Side-chain preferences of an antibody Fv against an ArnR1-like winged helix-turn-helix protein

The starting design is an antibody Fv modelled against an ArnR1-like winged helix-turn-helix domain-containing protein. It sits over a target loop and the neighbouring helices and strand, with the heavy chain supplying most of the contacts. All structures here are computed, and each outcome is inferred from a prediction model's rating of the interface, with nothing measured.

Target sequence: MVLLIHYYVMPGRVVRHLRETRFLKRRSRLDIYLDVLSSIHRLSGFTGWAKFTRVMYMANLNPATLKERLKELSYLDMIVWNEHGLRLTGKGYSFLKELSGLLEKYGISAVPR

Starting design: VH: QVQLQESGPGLVKPSETLSLTCTVSGFSDDYFISHWVRQAPGKGLEWLGVINHERNTGYNTPFTSRLTISVDTSKNQFSLKLSSVTAADTAVYYCARRDLDDRLHWGQGTLVTVSS VL: EIVLTQSPDFQSVTPKEKVTITCRASQSVDSNLHWYQQKPDQSPKLLIKHVTELASGIPSRFSGSGSGTDFTLTINSLEAEDAATYYCQQINDDSVTFGQGTKLEIK

The predicted pose of the binder on its target:
Amino acid sequence: MVLLIHYYVMPGRVVRHLRETRFLKRRSRLDIYLDVLSSIHRLSGFTGWAKFTRVMYMANLNPATLKERLKELSYLDMIVWNEHGLRLTGKGYSFLKELSGLLEKYGISAVPR
Amino acid sequence: QVQLQESGPGLVKPSETLSLTCTVSGFSDDYFISHWVRQAPGKGLEWLGVINHERNTGYNTPFTSRLTISVDTSKNQFSLKLSSVTAADTAVYYCARRDLDDRLHWGQGTLVTVSS
Amino acid sequence: EIVLTQSPDFQSVTPKEKVTITCRASQSVDSNLHWYQQKPDQSPKLLIKHVTELASGIPSRFSGSGSGTDFTLTINSLEAEDAATYYCQQINDDSVTFGQGTKLEIK
Repeated sequence: MVLLIHYYVMPGRVVRHLRETRFLKRRSRLDIYLDVLSSIHRLSGFTGWAKFTRVMYMANLNPATLKERLKELSYLDMIVWNEHGLRLTGKGYSFLKELSGLLEKYGISAVPR
Repeated sequence: QVQLQESGPGLVKPSETLSLTCTVSGFSDDYFISHWVRQAPGKGLEWLGVINHERNTGYNTPFTSRLTISVDTSKNQFSLKLSSVTAADTAVYYCARRDLDDRLHWGQGTLVTVSS
Repeated sequence: EIVLTQSPDFQSVTPKEKVTITCRASQSVDSNLHWYQQKPDQSPKLLIKHVTELASGIPSRFSGSGSGTDFTLTINSLEAEDAATYYCQQINDDSVTFGQGTKLEIK
């Protein structure tokens, strides 16, 4: 029996600790936007287009939630989403850089603990 | 108004290292996908390798043992080093960069001759 | 490794005629297939990205089609300025490959 906080290496984990971790990691919509935009930026590979499944895992979202956030970000003209995948627009990139920089400058965590 | 310019020696001796630098101007984003491509006289385009803003690299298989691509974002430059060159490495060398708007920018190319 | 094979290698064509150039991939490249034009002593110029999407400033006489492993570049009414060498290109997260080129001349 092995205790695993973030990733199970061995079977048998403390369920109470996993629940507390999920509770402590509840994200605001703004936090989710930053995570999605950051994931798209980092996962563009050599094609310039990030794959939906890769963004889903990196941003820690289920498919339905990610689809809703992508519709919102697309409406805001922050991403392009089509058959080639996901990429940032210039507006989406500026938003990511400016907001992340602001939060870092003032030491503000976007994730409650 | 993005401009790419290749620079480096036009003549390299066999067995030495070919070094080229691509200087990028009019480009201020942290996002990029940068390529080196060459074209031997009278031949087709040959991709050499790629580096992106996450510093992930990909090299064309014949070059994996001889080719290094690097980037210096503080100077807006990315570079190519090809070791152990032969006459077969004589070519026009192009740099290219894809920006955030999915637009591809090319340098003018520079001829490198490998000769004794 | 993905190999792109173009056909024909060379074609001499009368102005105003329709020209087709094919590109066959050794394995599926999805929509990551692009077309370039290169005139003598010039850098390559992007014509079509993602199989069908014309690049900015490219005349509408150029079009692309295909899927999977078989792709076509079409020039509907050839102009004298279209004399060039044409390349297909694939790009994925592992590699970039060019076809061997098709040289197009005007009679």

Binder residues carry H: for the heavy chain or L: for the light chain, and target residues have no prefix. Numbering is sequential along each chain and follows no antibody scheme.

At the centre of the site, target Phe46 is surrounded by H:Ile33, H:Val50, H:Asn52, H:Asn56 and L:Ile91. The backbone of the same loop forms hydrogen bonds with H:Asn52 at Gly45 and with L:Asp93 at Phe46. Nearby, H:Tyr31 and H:His53 lie against His41, and H:Glu54 forms a salt bridge with Arg42. On another helix, Tyr93 meets H:Asp29, H:Asp30 and H:Leu100, while Lys97 pairs with H:Asp30. A backbone hydrogen bond from H:Leu100 to Arg87 and the packing of L:His50 against His84 extend the footprint.

The first variant, H:Y31T, replaces the CDR-H1 tyrosine that rests against His41 and Ser44. It is predicted to be very damaging, and the starting design remains the current lead. The model cannot place this variant with confidence. Threonine keeps a hydroxyl but is probably too short to cover the surface that the ring reaches.

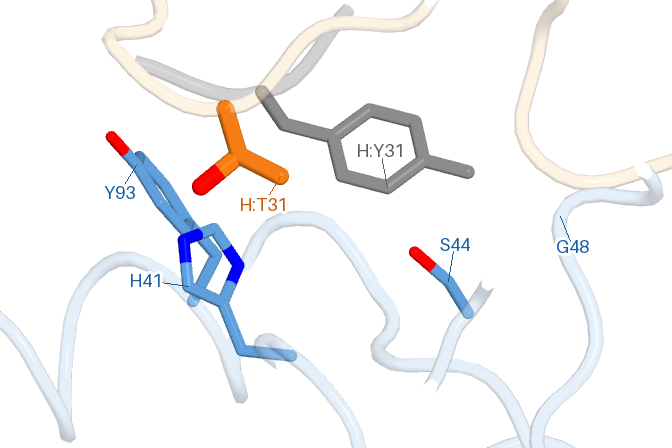
H:Y31T laid onto the earlier design's pose near His41, Ser44, Gly48 and Tyr93, with the old side chain in gray, the new one in orange and target residues in blue. These views use one predicted model apiece and draw its polar contacts as dashes; the description keeps to bonds found in a majority of the models.

H:I33V removes a single carbon from a CDR-H1 side chain that lies against Phe46. The variant is inferior by the score, so isoleucine stays. No reliable pose emerges, but a loss from so small a trim suggests that the fit around the phenyl ring is close.

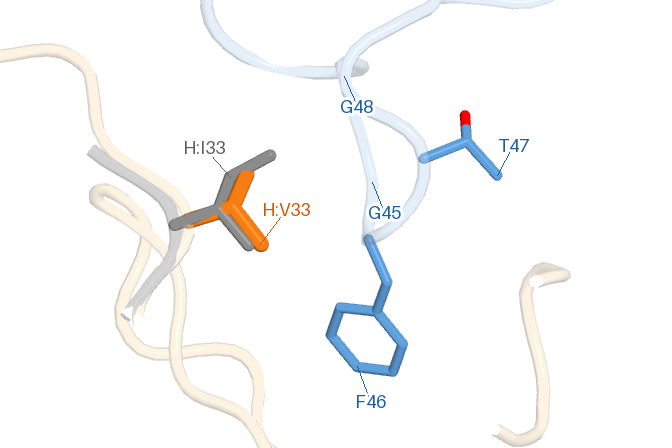
H:I33V beside target Gly45, Phe46, Thr47 and Gly48.

In CDR-H3, H:R98K exchanges an arginine that only grazes Thr47 for lysine. The mutation is predicted to be advantageous, and this variant becomes the current lead. The lysine forms a hydrogen bond to the Thr47 backbone. Elsewhere, H:Asp102 gains packing against Arg87 and H:Asn52 loses its packing against Phe46. Since the charge is unchanged, the likely benefit is geometric, with the compact amine reaching a backbone carbonyl more easily than the broad guanidinium group.

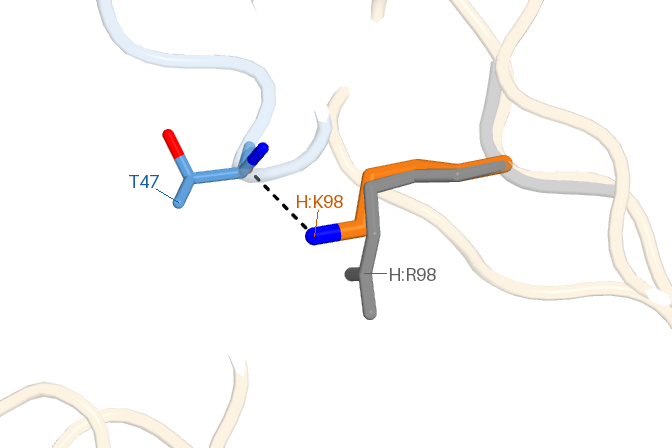
H:R98K at target Thr47, with the earlier binder laid onto the new pose.

L:H50D puts aspartate in place of the CDR-L2 histidine, which in the current lead contacts both Trp49 and His84. By the score it is far inferior, and it is set aside. The variant has no dependable placement on the target. A short, charged carboxylate is presumably a poor substitute for a ring beside these aromatic side chains.

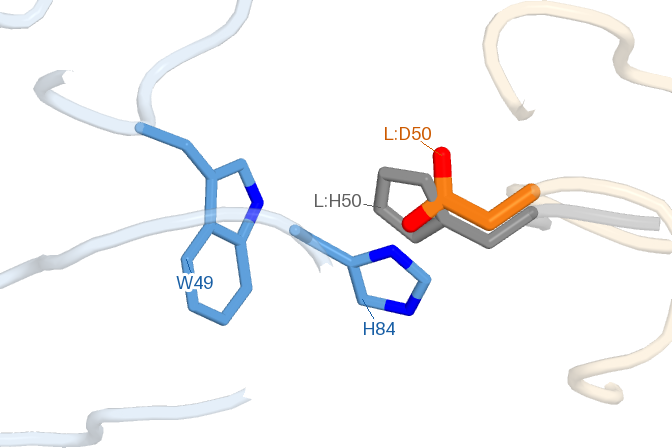
L:H50D laid onto the earlier design's pose, next to target Trp49 and His84.

With H:K98Y, tyrosine replaces the lysine bonded to the Thr47 backbone. This is predicted to be harmful, and the current lead keeps its lysine. The tyrosine finds no lasting contact with the target, and H:Tyr31 loses its packing against His41. Arg87 gains a backbone hydrogen bond from H:Asp99 and a salt bridge with H:Asp102, but these apparently do not make up for the lost hold on the loop.

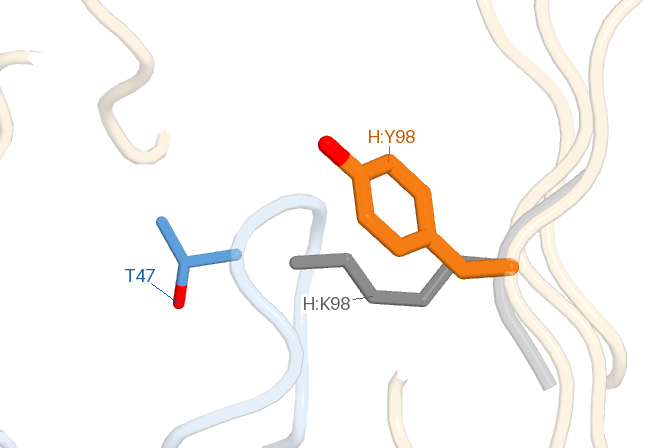
H:K98Y beside target Thr47.

L:I91S changes a CDR-L3 isoleucine, now lying against Thr47, to serine. The result is inferior by the score and is not carried forward. Serine makes no consistent target contact. H:Asn52 regains its packing against Phe46, but H:Glu54 no longer packs against Arg42, and L:Glu53 loses both a hydrogen bond to His84 and an unfavorable approach to Glu83. Nonpolar bulk at this position probably helps seat the light chain against the loop.

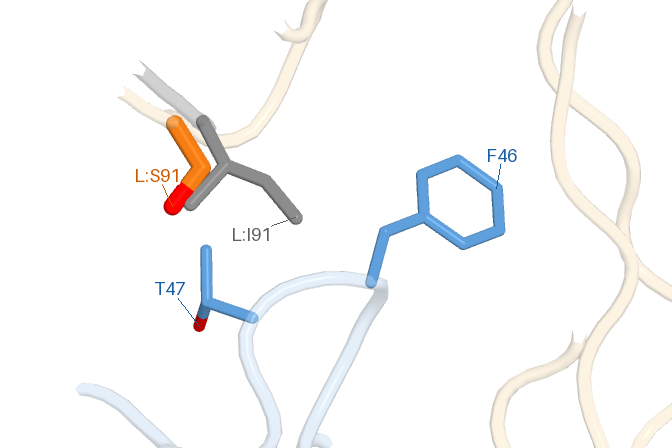
L:I91S with target Phe46 and Thr47.

H:D29Y introduces an aromatic ring where a CDR-H1 aspartate touches Tyr93. The prediction is that it helps, and it joins H:R98K in the current lead. The new tyrosine also lies against Tyr93, while H:Asp30 gives up a hydrogen bond and its packing with that residue. A ring likely offers the target tyrosine a broader, better matched surface than a carboxylate does, enough to outweigh those losses.

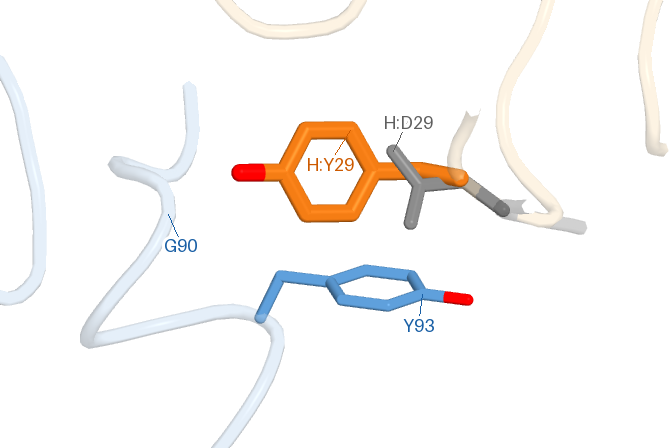
H:D29Y near target Gly90 and Tyr93.

In CDR-L1, L:N32F replaces an asparagine that has no regular contact with the target. The mutation is predicted to be tolerated, with essentially no change, and the current lead retains asparagine. The phenylalanine does reach Thr47, Trp49 and His84. These contacts do not explain the flat result, which shows that touching more of the target need not improve a prediction.

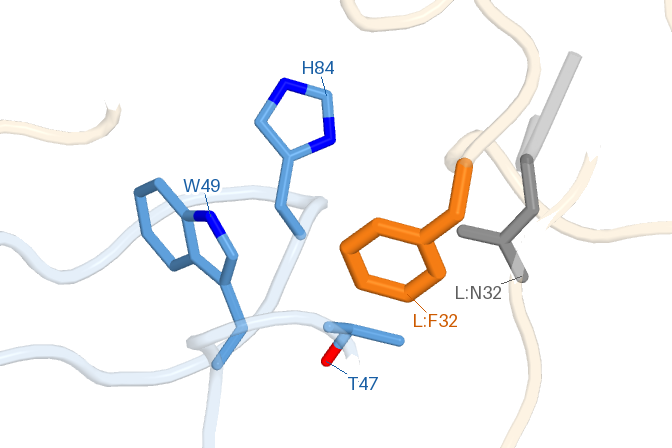
L:N32F with target Thr47, Trp49 and His84.

L:D93F alters a CDR-L3 aspartate that hydrogen-bonds to the Phe46 backbone and, in the current lead, forms a salt bridge with Lys51. It is predicted to be severely harmful and is dropped. The model leaves the arrangement of this complex uncertain. Phenylalanine's side chain can make neither polar interaction, which is the likely cause.

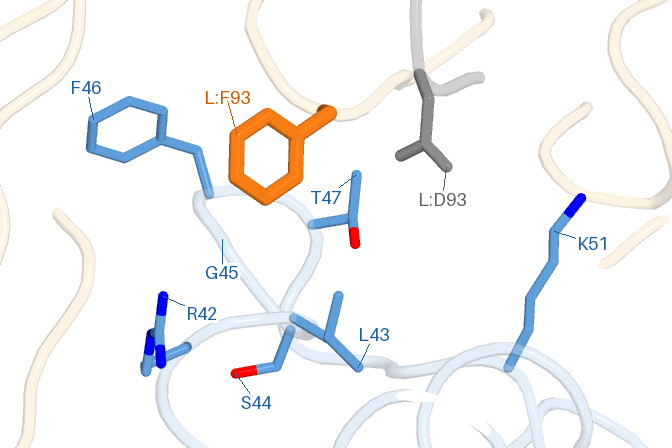
L:D93F with the target stretch from Arg42 to Thr47, and Lys51.

At the adjacent position, L:N92Q lengthens an asparagine that only brushes Phe46 and Thr47. This variant is far inferior by the score, leaving the current lead as it is. The glutamine still just skims Thr47, so direct contacts do not account for the size of the loss. One possibility is that asparagine supports the shape of CDR-L3 between L:Ile91 and L:Asp93.

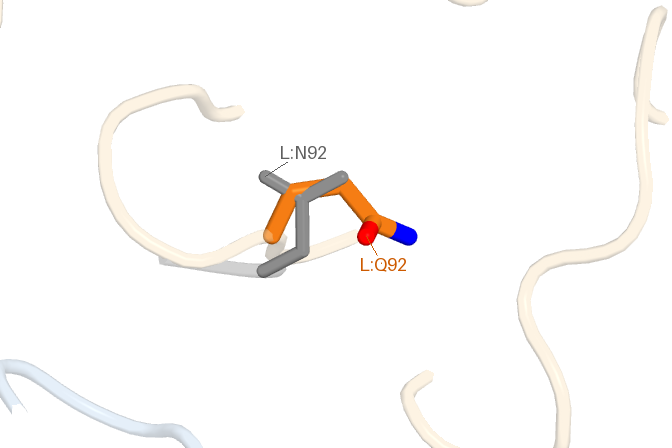
L:N92Q with the earlier binder laid onto the new pose and no target residue close enough to draw.

H:Y29I swaps the tyrosine resting on Tyr93 for a branched aliphatic side chain. The predicted effect is strongly damaging, so tyrosine is retained. There is no trustworthy pose from which to read new contacts. With tyrosine ranking above both aspartate and isoleucine, the position seems to reward a flat ring or its reach, and hydrophobicity alone appears insufficient.

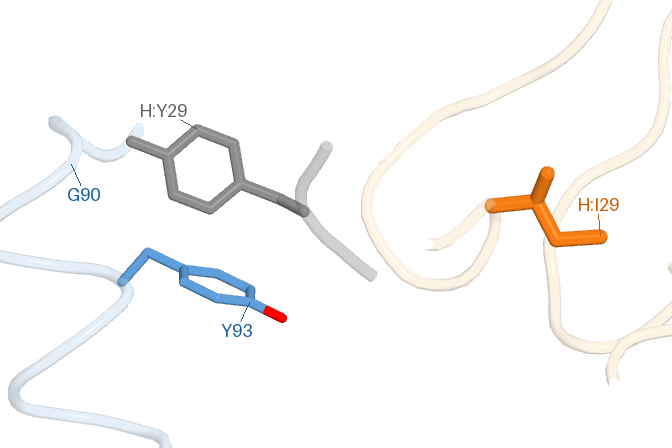
H:Y29I laid onto the earlier design's pose, near target Gly90 and Tyr93.

L:V96S places serine at a CDR-L3 position where valine makes no persistent target contact. It is superior by the score and enters the current lead alongside H:D29Y/H:R98K. The serine does not engage the target either, but L:Asn32 now packs against Thr47. The benefit is probably indirect, perhaps because a smaller, polar side chain lets the neighbouring loops settle differently.

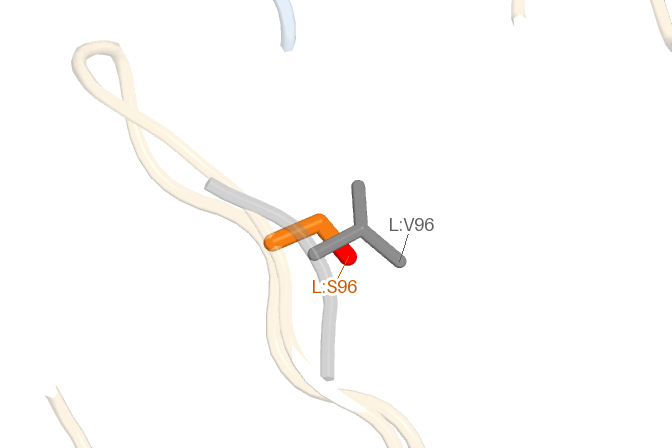
L:V96S, with no target residue near enough to be shown.

H:Y31I substitutes isoleucine for the CDR-H1 tyrosine that, in the current lead, packs against Ser44. It is predicted to be highly damaging and is not kept. The model again fails to settle on a convincing pose. Polar threonine and nonpolar isoleucine both fare badly here, which suggests a need for tyrosine's length and ring, a poor fit for beta-branched side chains, or both.

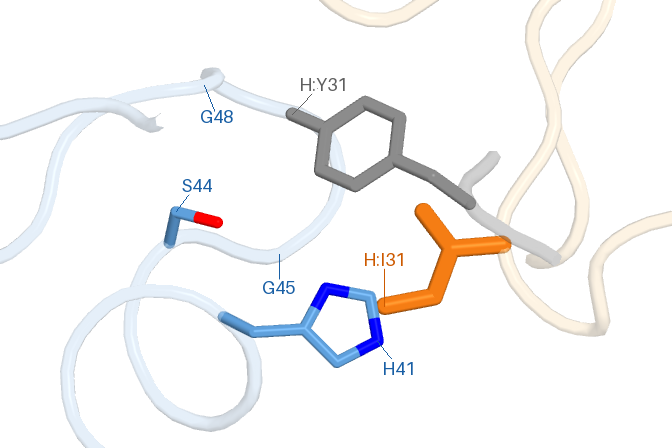
H:Y31I near target His41, Ser44, Gly45 and Gly48.

In CDR-H2, H:G58A adds a methyl group to a glycine in marginal contact with Phe46. The mutation is predicted to be harmless but brings no clear gain, so glycine stays. The alanine packs against Phe46. That ring already has several binder neighbours, and a further small contact may have little to add.

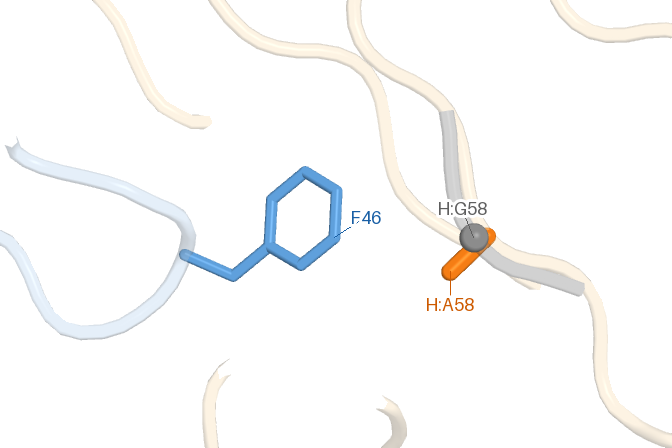
H:G58A beside target Phe46.

H:K98Q puts a neutral amide in place of the lysine that hydrogen-bonds to the Thr47 backbone. The variant is far inferior by the score, and the current lead stands. Glutamine makes only glancing contact with Thr47, and the binder shifts on the target. H:Asp102 loses its packing against Trp49 and Arg87, as does L:Asn32 against Thr47. Arginine, tyrosine and glutamine can all donate hydrogen bonds, yet only lysine makes this one, so its particular combination of reach, charge and a small tip probably matters.

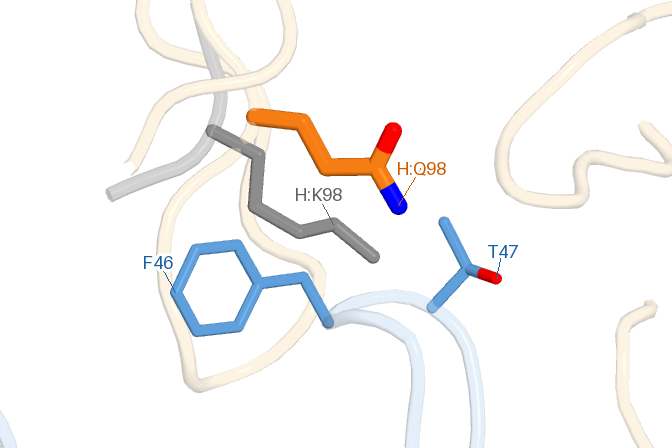
H:K98Q near target Phe46 and Thr47, with the earlier binder laid onto the new pose.

The best design overall is H:D29Y/H:R98K/L:V96S. It is far superior to the starting design by the score, and its interface is predicted with confidence.

Final design: VH: QVQLQESGPGLVKPSETLSLTCTVSGFSYDYFISHWVRQAPGKGLEWLGVINHERNTGYNTPFTSRLTISVDTSKNQFSLKLSSVTAADTAVYYCARKDLDDRLHWGQGTLVTVSS VL: EIVLTQSPDFQSVTPKEKVTITCRASQSVDSNLHWYQQKPDQSPKLLIKHVTELASGIPSRFSGSGSGTDFTLTINSLEAEDAATYYCQQINDDSSTFGQGTKLEIK

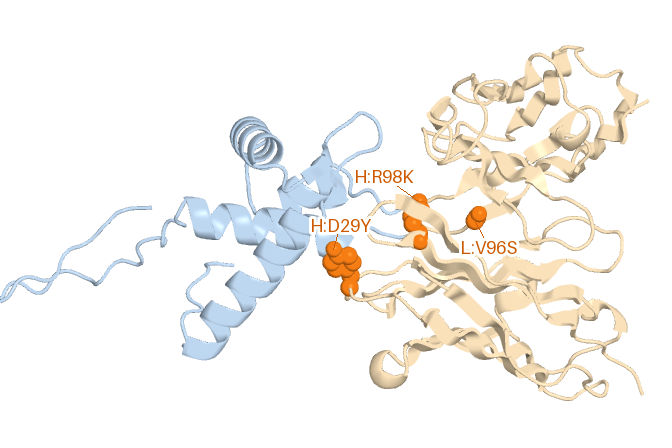
The whole final complex, with the target in pale blue, the binder in pale orange and the side chains of H:D29Y/H:R98K/L:V96S as orange spheres.

The predictions favor a binder that holds the target loop from Gly45 to Thr47 by both its side chains and its backbone. Nonpolar H:Ile33, H:Val50 and L:Ile91 pack around Phe46, while H:Asn52, L:Asp93 and H:Lys98 supply the hydrogen bonds to the backbone. On the flanks, rings are preferred: H:Tyr29 against Tyr93, H:Tyr31 against Ser44, and L:His50 against Trp49 and His84. H:His53 at His41, and H:Leu100 and H:Asp102 at Arg87, also form part of the modelled interface, although, like H:Val50 and H:Asn52, they are untested by mutation. Away from close contact, L:Asn92 is favored over glutamine and L:Ser96 over valine.

The same predictions argue against shrinking the isoleucines beside the loop, trading the flanking rings for short or branched side chains, and replacing H:Lys98 or L:Asp93 with residues that give up their bonds to the target backbone. Added packing from L:Phe32 or H:Ala58 is tolerated without clear benefit, so keeping those bonds and rings comes before enlarging the contact surface.